# A minibinder against a Ligilactobacillus salivarius metallophosphoesterase family protein

Target sequence: MGERIAVFSDVHGNTTALEAVYQDSIKQKVDKYWFLGDLFSPGPGAQDLWDLFKQIKPEICIRGNWDNLFLNALRGVVDTDRTSLVYISKLAQTLSKRLDANEVTSTIKKWPIREETRVRDIRGRIDTQFT

Starting binder: SWMEREFSRIMTLMLTNPRSISPEDREALDRFSERARDLAEEVNRLAREGRRDSEEFQDLMDEFIETMLEDYDRYQ

Computed backbone of the complex, before any changes:
């Protein structure tokens, strides 16, 4: 018996797109979900995105570069070597006021880190990659 | 949705690489609000002046982010 696995990543705060991915996965009778990282920002998704993510309950979750930036911003750790890191931190801190930041932090920090620095995995749009 | 994609695109541009606001970006910002557009223009102006580390720039960026989120909430 073959299993259908939906692989998704690079949600980047787009709750509507993740909802569409989830509904399509139900139509395709997906058995399992794997998440390869980058859940929040720069899109506006906050608690709604988090609630949907928990409903999907991926069996494998990988922490991406944007997830690390999000965690660091929530802990007040900002790498100032690059101006972009400061501004991404400001967005993460603003979004944290719209979600359960403690639960998100405690969950995401347990995810194994993605060693692939070429996050230009083009499948990494929030579009579905069903196999 | 279109709005979430445009929100993400605009935020990425402004947070990582603020430059001249293209006609397409300006049109998208106008759909959010006149205030969001005006803030984006001011943030861009300060960035071109090399003042990305100033408190004024950082305060305007905070206001821009808050405005974009408030505008997004009104369109949901």
């Amino acid at each position: 018996m073959g299993e259908r696995i939906a692989v998704f990543s690079d949600v980047h705060g787009n709750t509507t797109a993740l909802e569409a991915v989830y509904q399509d996965s139900i139509k395709q009778k997906v058995d399992k979900y794997w998440f390869l990282g980058d859940l929040f920002s720069p899109g506006p998704g906050a608690q709604d995105l988090w609630d949907l993510f928990k409903q999907i309950k991926p069996e494998i979750c990988i922490r991406g570069n944007w997830d690390n930036l999000f965690l660091n911003a929530l802990r007040g750790v900002v790498d100032t070597d690059r101006t972009s890191l400061v501004y991404i931190s400001k967005l993460a801190q603003t979004l944290s006021k719209r979600l359960d930041a403690n639960e998100v932090t405690s969950t995401i920090k347990k995810w194994p880190i993605r060693e692939e620095t070429r996050v230009r995995d083009i499948r990494g749009r929030i579009d579905t990659q069903f196999t | 949705s279109w709005m979430e994609r445009e929100f993400s695109r605009i935020m990425t541009l402004m947070l990582t690489n603020p430059r001249s606001i293209s006609p397409e970006d300006r049109e998208a910002l106008d759909r959010f609000s006149e205030r969001a557009r005006d803030l984006a223009e001011e943030v861009n102006r300060l960035a071109r002046e090399g003042r990305r580390d100033s408190e004024e720039f950082q305060d305007l960026m905070d206001e821009f982010i808050e405005t974009m989120l408030e505008d997004y909430d009104r369109y949901q």

The target is a metallophosphoesterase family protein from Ligilactobacillus salivarius, or possibly one domain of it. Its site combines the stretch from G13 to A17, a loop made of P42, G43 and P44, and a helical face running from T83 to R98. That face mixes the nonpolar surfaces of Y87, L91 and L95 with the positive charges of K90, K97 and R98.

The 76-residue binder approaches with helices 1 and 4. From helix 1, E4 hydrogen-bonds to target T15 and T16, and F7 lies against the proline loop. From helix 4, M61, I65 and L69 cover the helical face, while D62 and D73 form salt bridges with target K90 and R98.

All structures and binding outcomes here are computational predictions, not measurements. Each candidate is made from, and compared with, the baseline, meaning the best design so far.

## The binder's loop and polar contacts

Candidate 1 combines W2Y and R52I and is expected to be a much weaker binder. In the baseline, W2 in helix 1 has no stable contact with the target, while loop residue R52 rests against target T83. The mutant cannot be placed reliably, so its contacts offer no explanation, and neither mutation can be singled out.

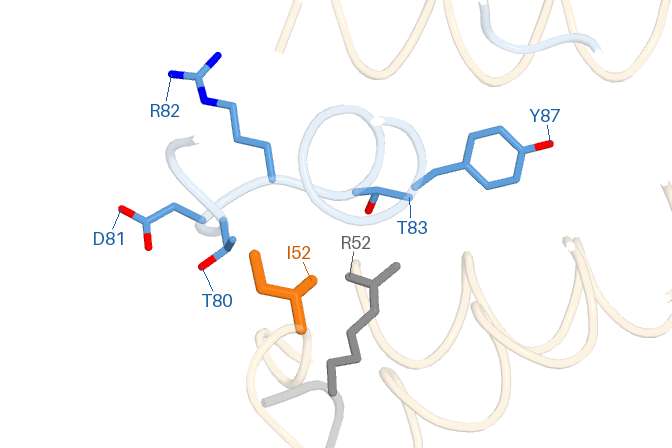
R52I near target T83 and Y87, with the old side chain in gray, the new one in orange and target residues in blue. Each close-up shows one of several predicted models, with close polar atoms joined by dashes; the description keeps to bonds found in a majority of the models.

Candidate 2, with E4D, D62E and D73N, is expected to reduce affinity. Binder E4 hydrogen-bonds to the backbone of target T15 and T16, whereas the shorter D4 only grazes target N14. In helix 4, E62 gives up the salt bridge to target K90 for a glancing contact with K97, and neutral N73 loses the one to target R98. These conservative changes probably disturb the reach and charge that the polar contacts need.

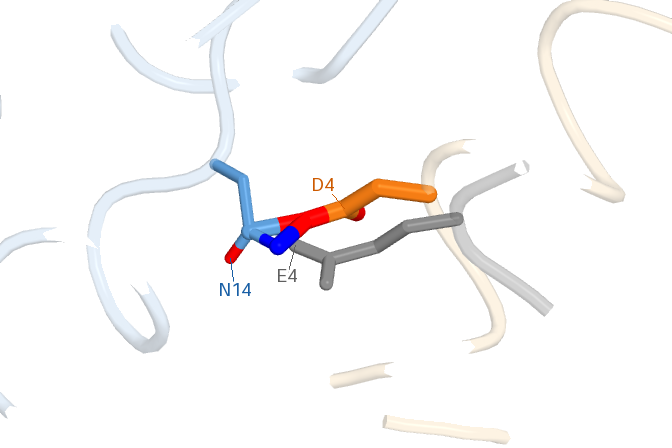
E4D beside target N14, with the old binder laid onto the new pose.

## Where helices 1 and 4 meet the target

Candidate 3 introduces I10L and F57A, and a large loss of affinity is expected. Neither I10 in helix 1 nor F57 in helix 4 consistently touches the target, yet the mutant has no convincing binding mode. Altered packing within the binder is possible, but the interface contacts do not explain the result.

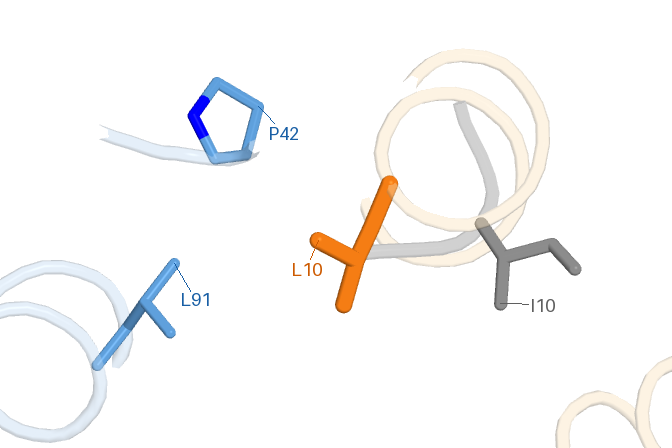
I10L near target P42 and L91, with the variant laid onto the earlier design's pose.

Pairing R52I with L69Q in candidate 4 is expected to reduce affinity sharply. Baseline R52 touches target T83, and L69 in helix 4 nestles among target P44, L95 and R98. No dependable complex emerges for the mutant. A polar amide may suit that largely nonpolar niche poorly, although L69Q is not tested alone.

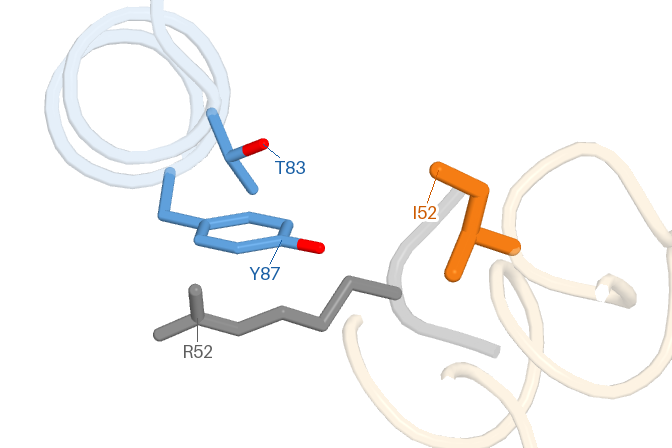
R52I beside target T83 and Y87, with the variant superposed on the earlier design's pose.

Candidate 5 carries E4Q, D62M and Y72F and is expected to bind far more weakly. The mutations remove the charge facing the backbone of target T15 and T16, the acid paired with target K90, and the hydroxyl of a helix 4 ring that lies on target P44. Losing two carboxylates is a plausible cause, but the new placement is too uncertain to check.

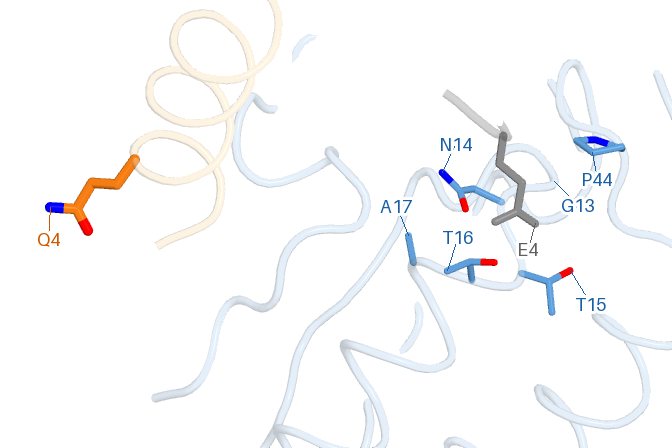
E4Q among target N14, T15, T16 and P44, with the variant laid onto the earlier design's pose.

With E4H, F7Y and Y72E, candidate 6 is expected to be a much weaker binder. All three original side chains touch target P44, and F7 also covers target P42 and G43. The mutant finds no reliable position. It may suffer from losing the E4 carboxylate, or from bringing a hydroxyl and a charge to proline rings that favor nonpolar partners.

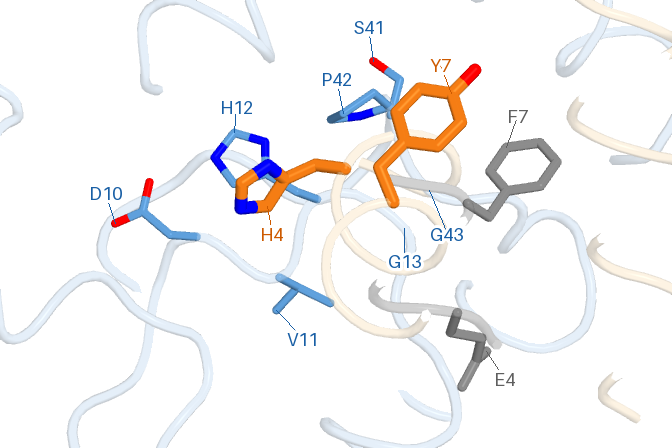
E4H and F7Y near target H12, G13, P42 and G43, with the variant superposed on the earlier design's pose.

## The face around target Y87 and K90

Candidate 7 makes M11L and Q58H, which together are expected to reduce affinity. In helix 1, M11 only brushes target P42, while L11 packs against target L91. In helix 4, H58 keeps the glutamine's contact with target K90 and adds Y87. The added contacts do not account for the loss, a reminder that touching more of the target need not help.

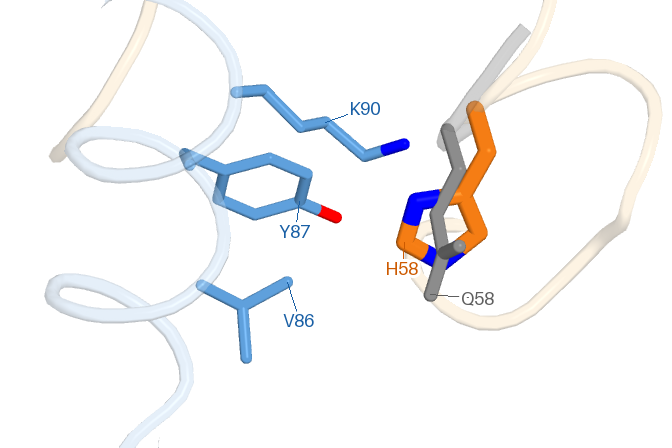
Q58H beside target V86, Y87 and K90.

For candidate 8, with F7L, D62N and I65T, affinity is expected to fall steeply. The binder loses its aromatic ring on the target's proline loop and its charge opposite target K90. Threonine also offers less nonpolar surface than I65, which sits against target K90, L91 and T94. Any of these could matter, and there is no trustworthy pose to separate them.

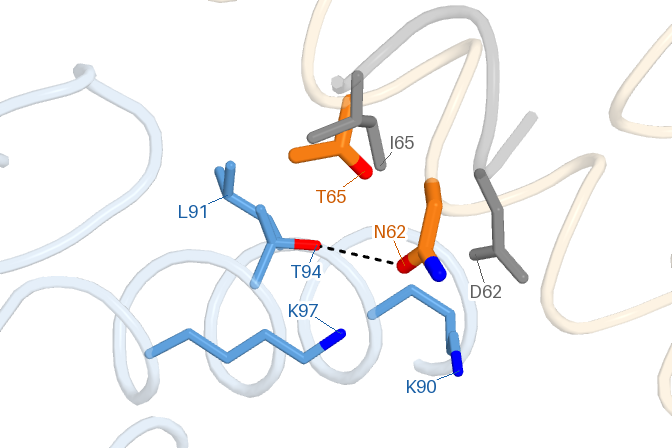
I65T and D62N opposite target K90, L91, T94 and K97.

Candidate 9 brings together R52I, F57H and Q58D and is expected to be a far weaker binder. In the baseline, R52 meets target T83, Q58 meets target K90, and F57 has no persistent partner on the target. An aspartate near a lysine might look attractive, but no credible complex forms to support such a salt bridge.

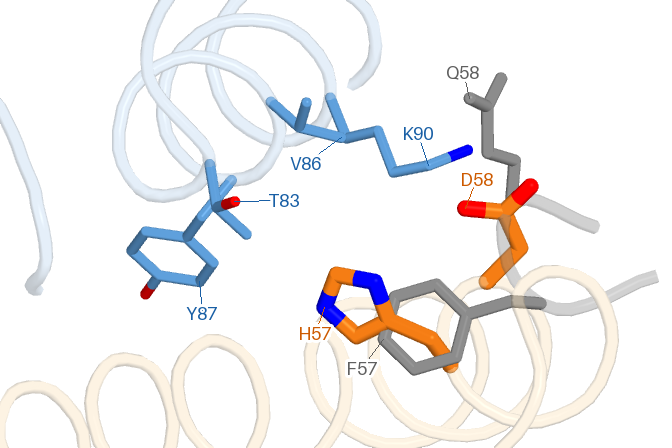
Q58D and F57H near target T83, V86, Y87 and K90.

## The margins of the interface

Candidate 10, with R5Q and E66D, is expected to leave affinity about the same. Binder R5 only skims target N14, and Q5 lets go of it, while E66 and D66 both graze target T94. Elsewhere, binder V43 gains contact with target Y87, and R52 a hydrogen bond to target T83. The mutated positions seem peripheral, and the starting design remains the baseline.

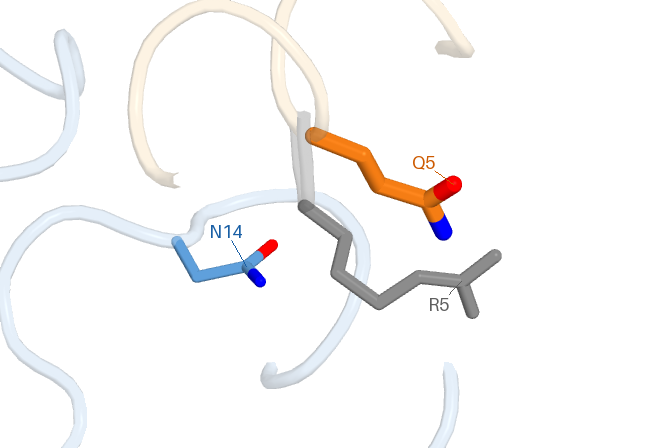
R5Q beside target N14.

Candidate 11 changes helix 1 with M3L and L13Q and is expected to enhance affinity. Neither position has a lasting target contact before or after, although binder Q58 now packs against target Y87. The benefit may be indirect, perhaps through how the helices settle. Both mutations are carried forward into the new baseline.

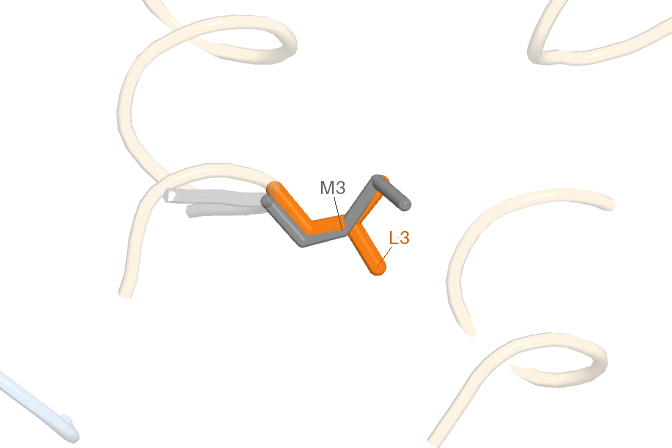
M3L, with no target residue close enough to be drawn.

## Helix 4 and the loop before it

Adding Q58N, L69K and Y72Q in candidate 12 is expected to reduce affinity greatly. Baseline Q58 touches target Y87, L69 lies among target P44, T94, L95 and R98, and Y72 rests on P44 too. The mutant cannot be docked with confidence. Plausibly, the proline loses its nonpolar cover while the new lysine brings a like charge close to target R98.

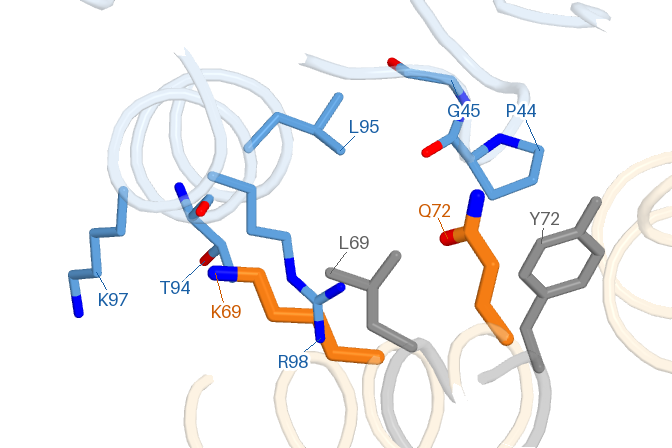
L69K and Y72Q near target P44, T94, L95 and R98, with the variant laid onto the earlier design's pose.

Candidate 13 combines E6Q, R52I and F57H and is expected to be a much stronger binder. Position 6 in helix 1 makes no steady target contact in either form. I52, like the arginine, packs against target T83 and hydrogen-bonds through its own backbone to target Y87. F57 lies against Y87 in this baseline, and H57 keeps that packing while adding a hydrogen bond, which a phenyl ring cannot supply. Binder D53 also gains a hydrogen bond to target T83, while binder F7 loses contact with target P42 and binder S8 loses its bond to the backbone of target G43.

The new polar contacts may explain the gain, though no single mutation is isolated. R52I and F57H also appear in candidate 9, so their effect seems to depend on their company: here Q58 is intact, and M3L, E6Q and L13Q are present. All three mutations join the baseline.

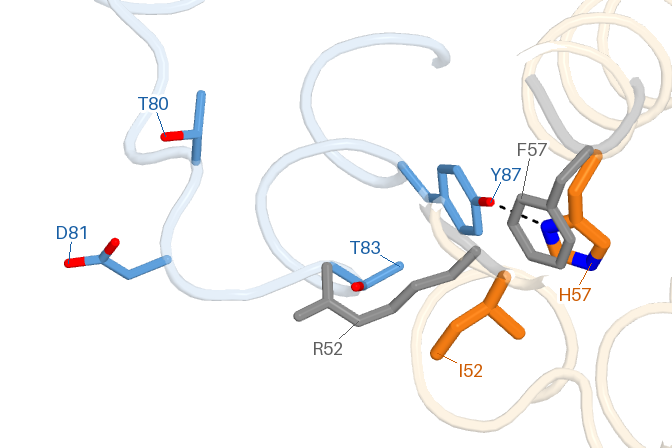
R52I and F57H beside target T80, D81, T83 and Y87.

Candidate 14 introduces W2Y, R51K and M61V, and much weaker binding is expected. Binder W2 and loop residue R51 have no regular target partners, whereas M61 lies against target Y87. A short, branched valine may replace the flexible methionine poorly in a helix, but the mutant's placement is unresolved and the other mutations may contribute.

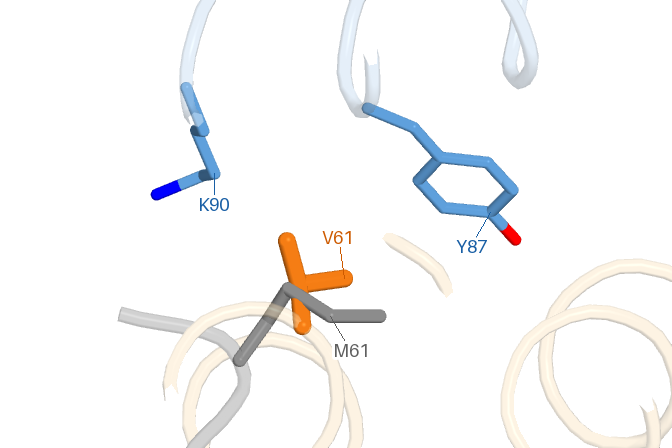
M61V near target Y87 and K90.

With W2Y, A28Q and Q58N, candidate 15 is expected to lose a great deal of affinity. Position 2 and position 28, in helix 2, remain without stable target contacts. Q58 now spans target Y87 and K90, but the shorter N58 reaches only K90. Binder D53 loses its hydrogen bond to target T83, and new contacts from binder S1 to target T16 and binder P18 to target Y87 apparently do not compensate.

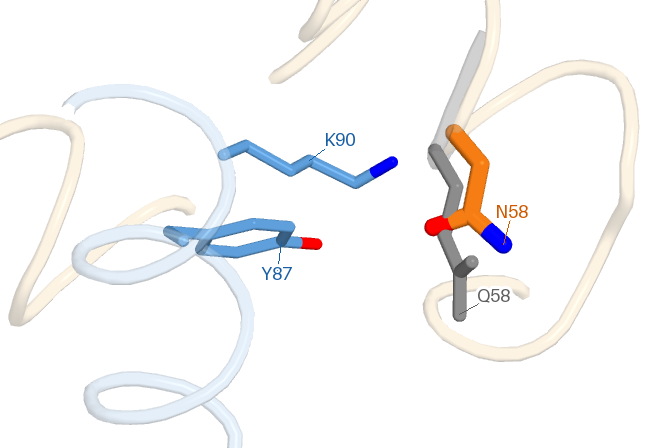
Q58N beside target Y87 and K90.

Candidate 16 pairs Q58N with M61V and is expected to be a far weaker binder. Again N58 keeps target K90 and loses Y87. V61 touches target V86, Y87 and K90, where methionine touches only Y87, but the binder sits in a different pose. Those extra contacts may therefore reflect displacement rather than a closer fit, and the baseline stays as it is.

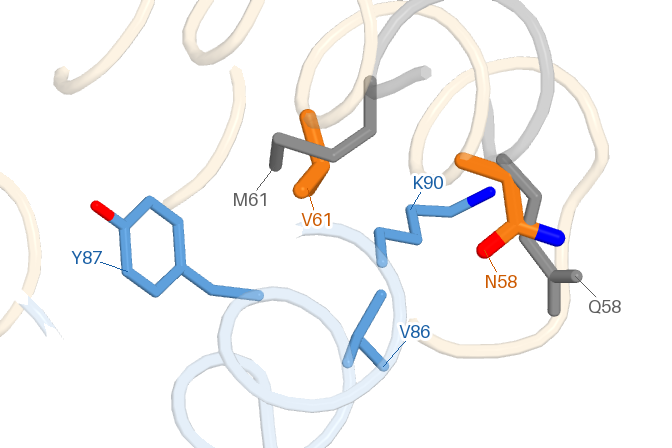
M61V and Q58N opposite target V86, Y87 and K90.

## The whole interface

The best design is candidate 13, which carries M3L, E6Q, L13Q, R52I and F57H. Its interface is predicted with confidence, and it is expected to bind much more strongly than the starting design.

Final binder: SWLERQFSRIMTQMLTNPRSISPEDREALDRFSERARDLAEEVNRLAREGRIDSEEHQDLMDEFIETMLEDYDRYQ

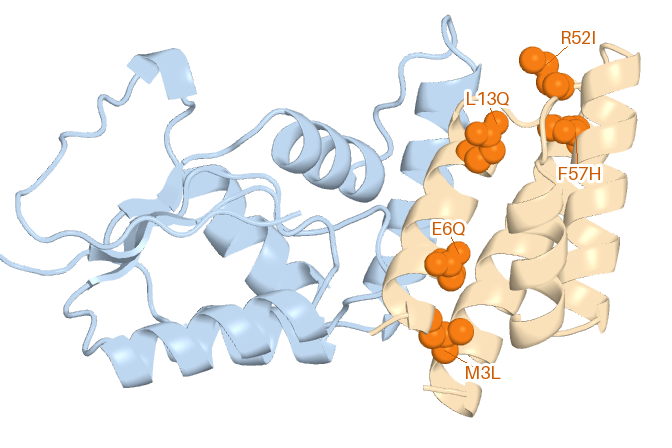
The whole final complex, with the target in pale blue, the binder in pale orange and the side chains that differ from the start as orange spheres.

The predictions favor a nonpolar center flanked by well-placed acids. Aromatic binder residues F7 and Y72 cover target P44, while M11, L15, M61, I65 and L69 supply hydrophobic packing along the target's helical face. The favored acids are glutamate at binder position 4, long enough to reach the backbone of target T15 and T16, and aspartates at 62 and 73 for target K90 and R98.

Around target T83 and Y87, the predictions favor packing combined with hydrogen bonds, supplied by binder I52, D53 and H57, with a glutamine at 58 to span target Y87 and K90. They disfavor designs that resize or neutralize the three acids, put polar residues at 65 or 69, give up the rings at 7 or 72, replace Q58, or carry M61V or W2Y. Because every candidate changes several residues, these preferences rest on combinations, and a mutation from a rejected candidate may still be useful in another background.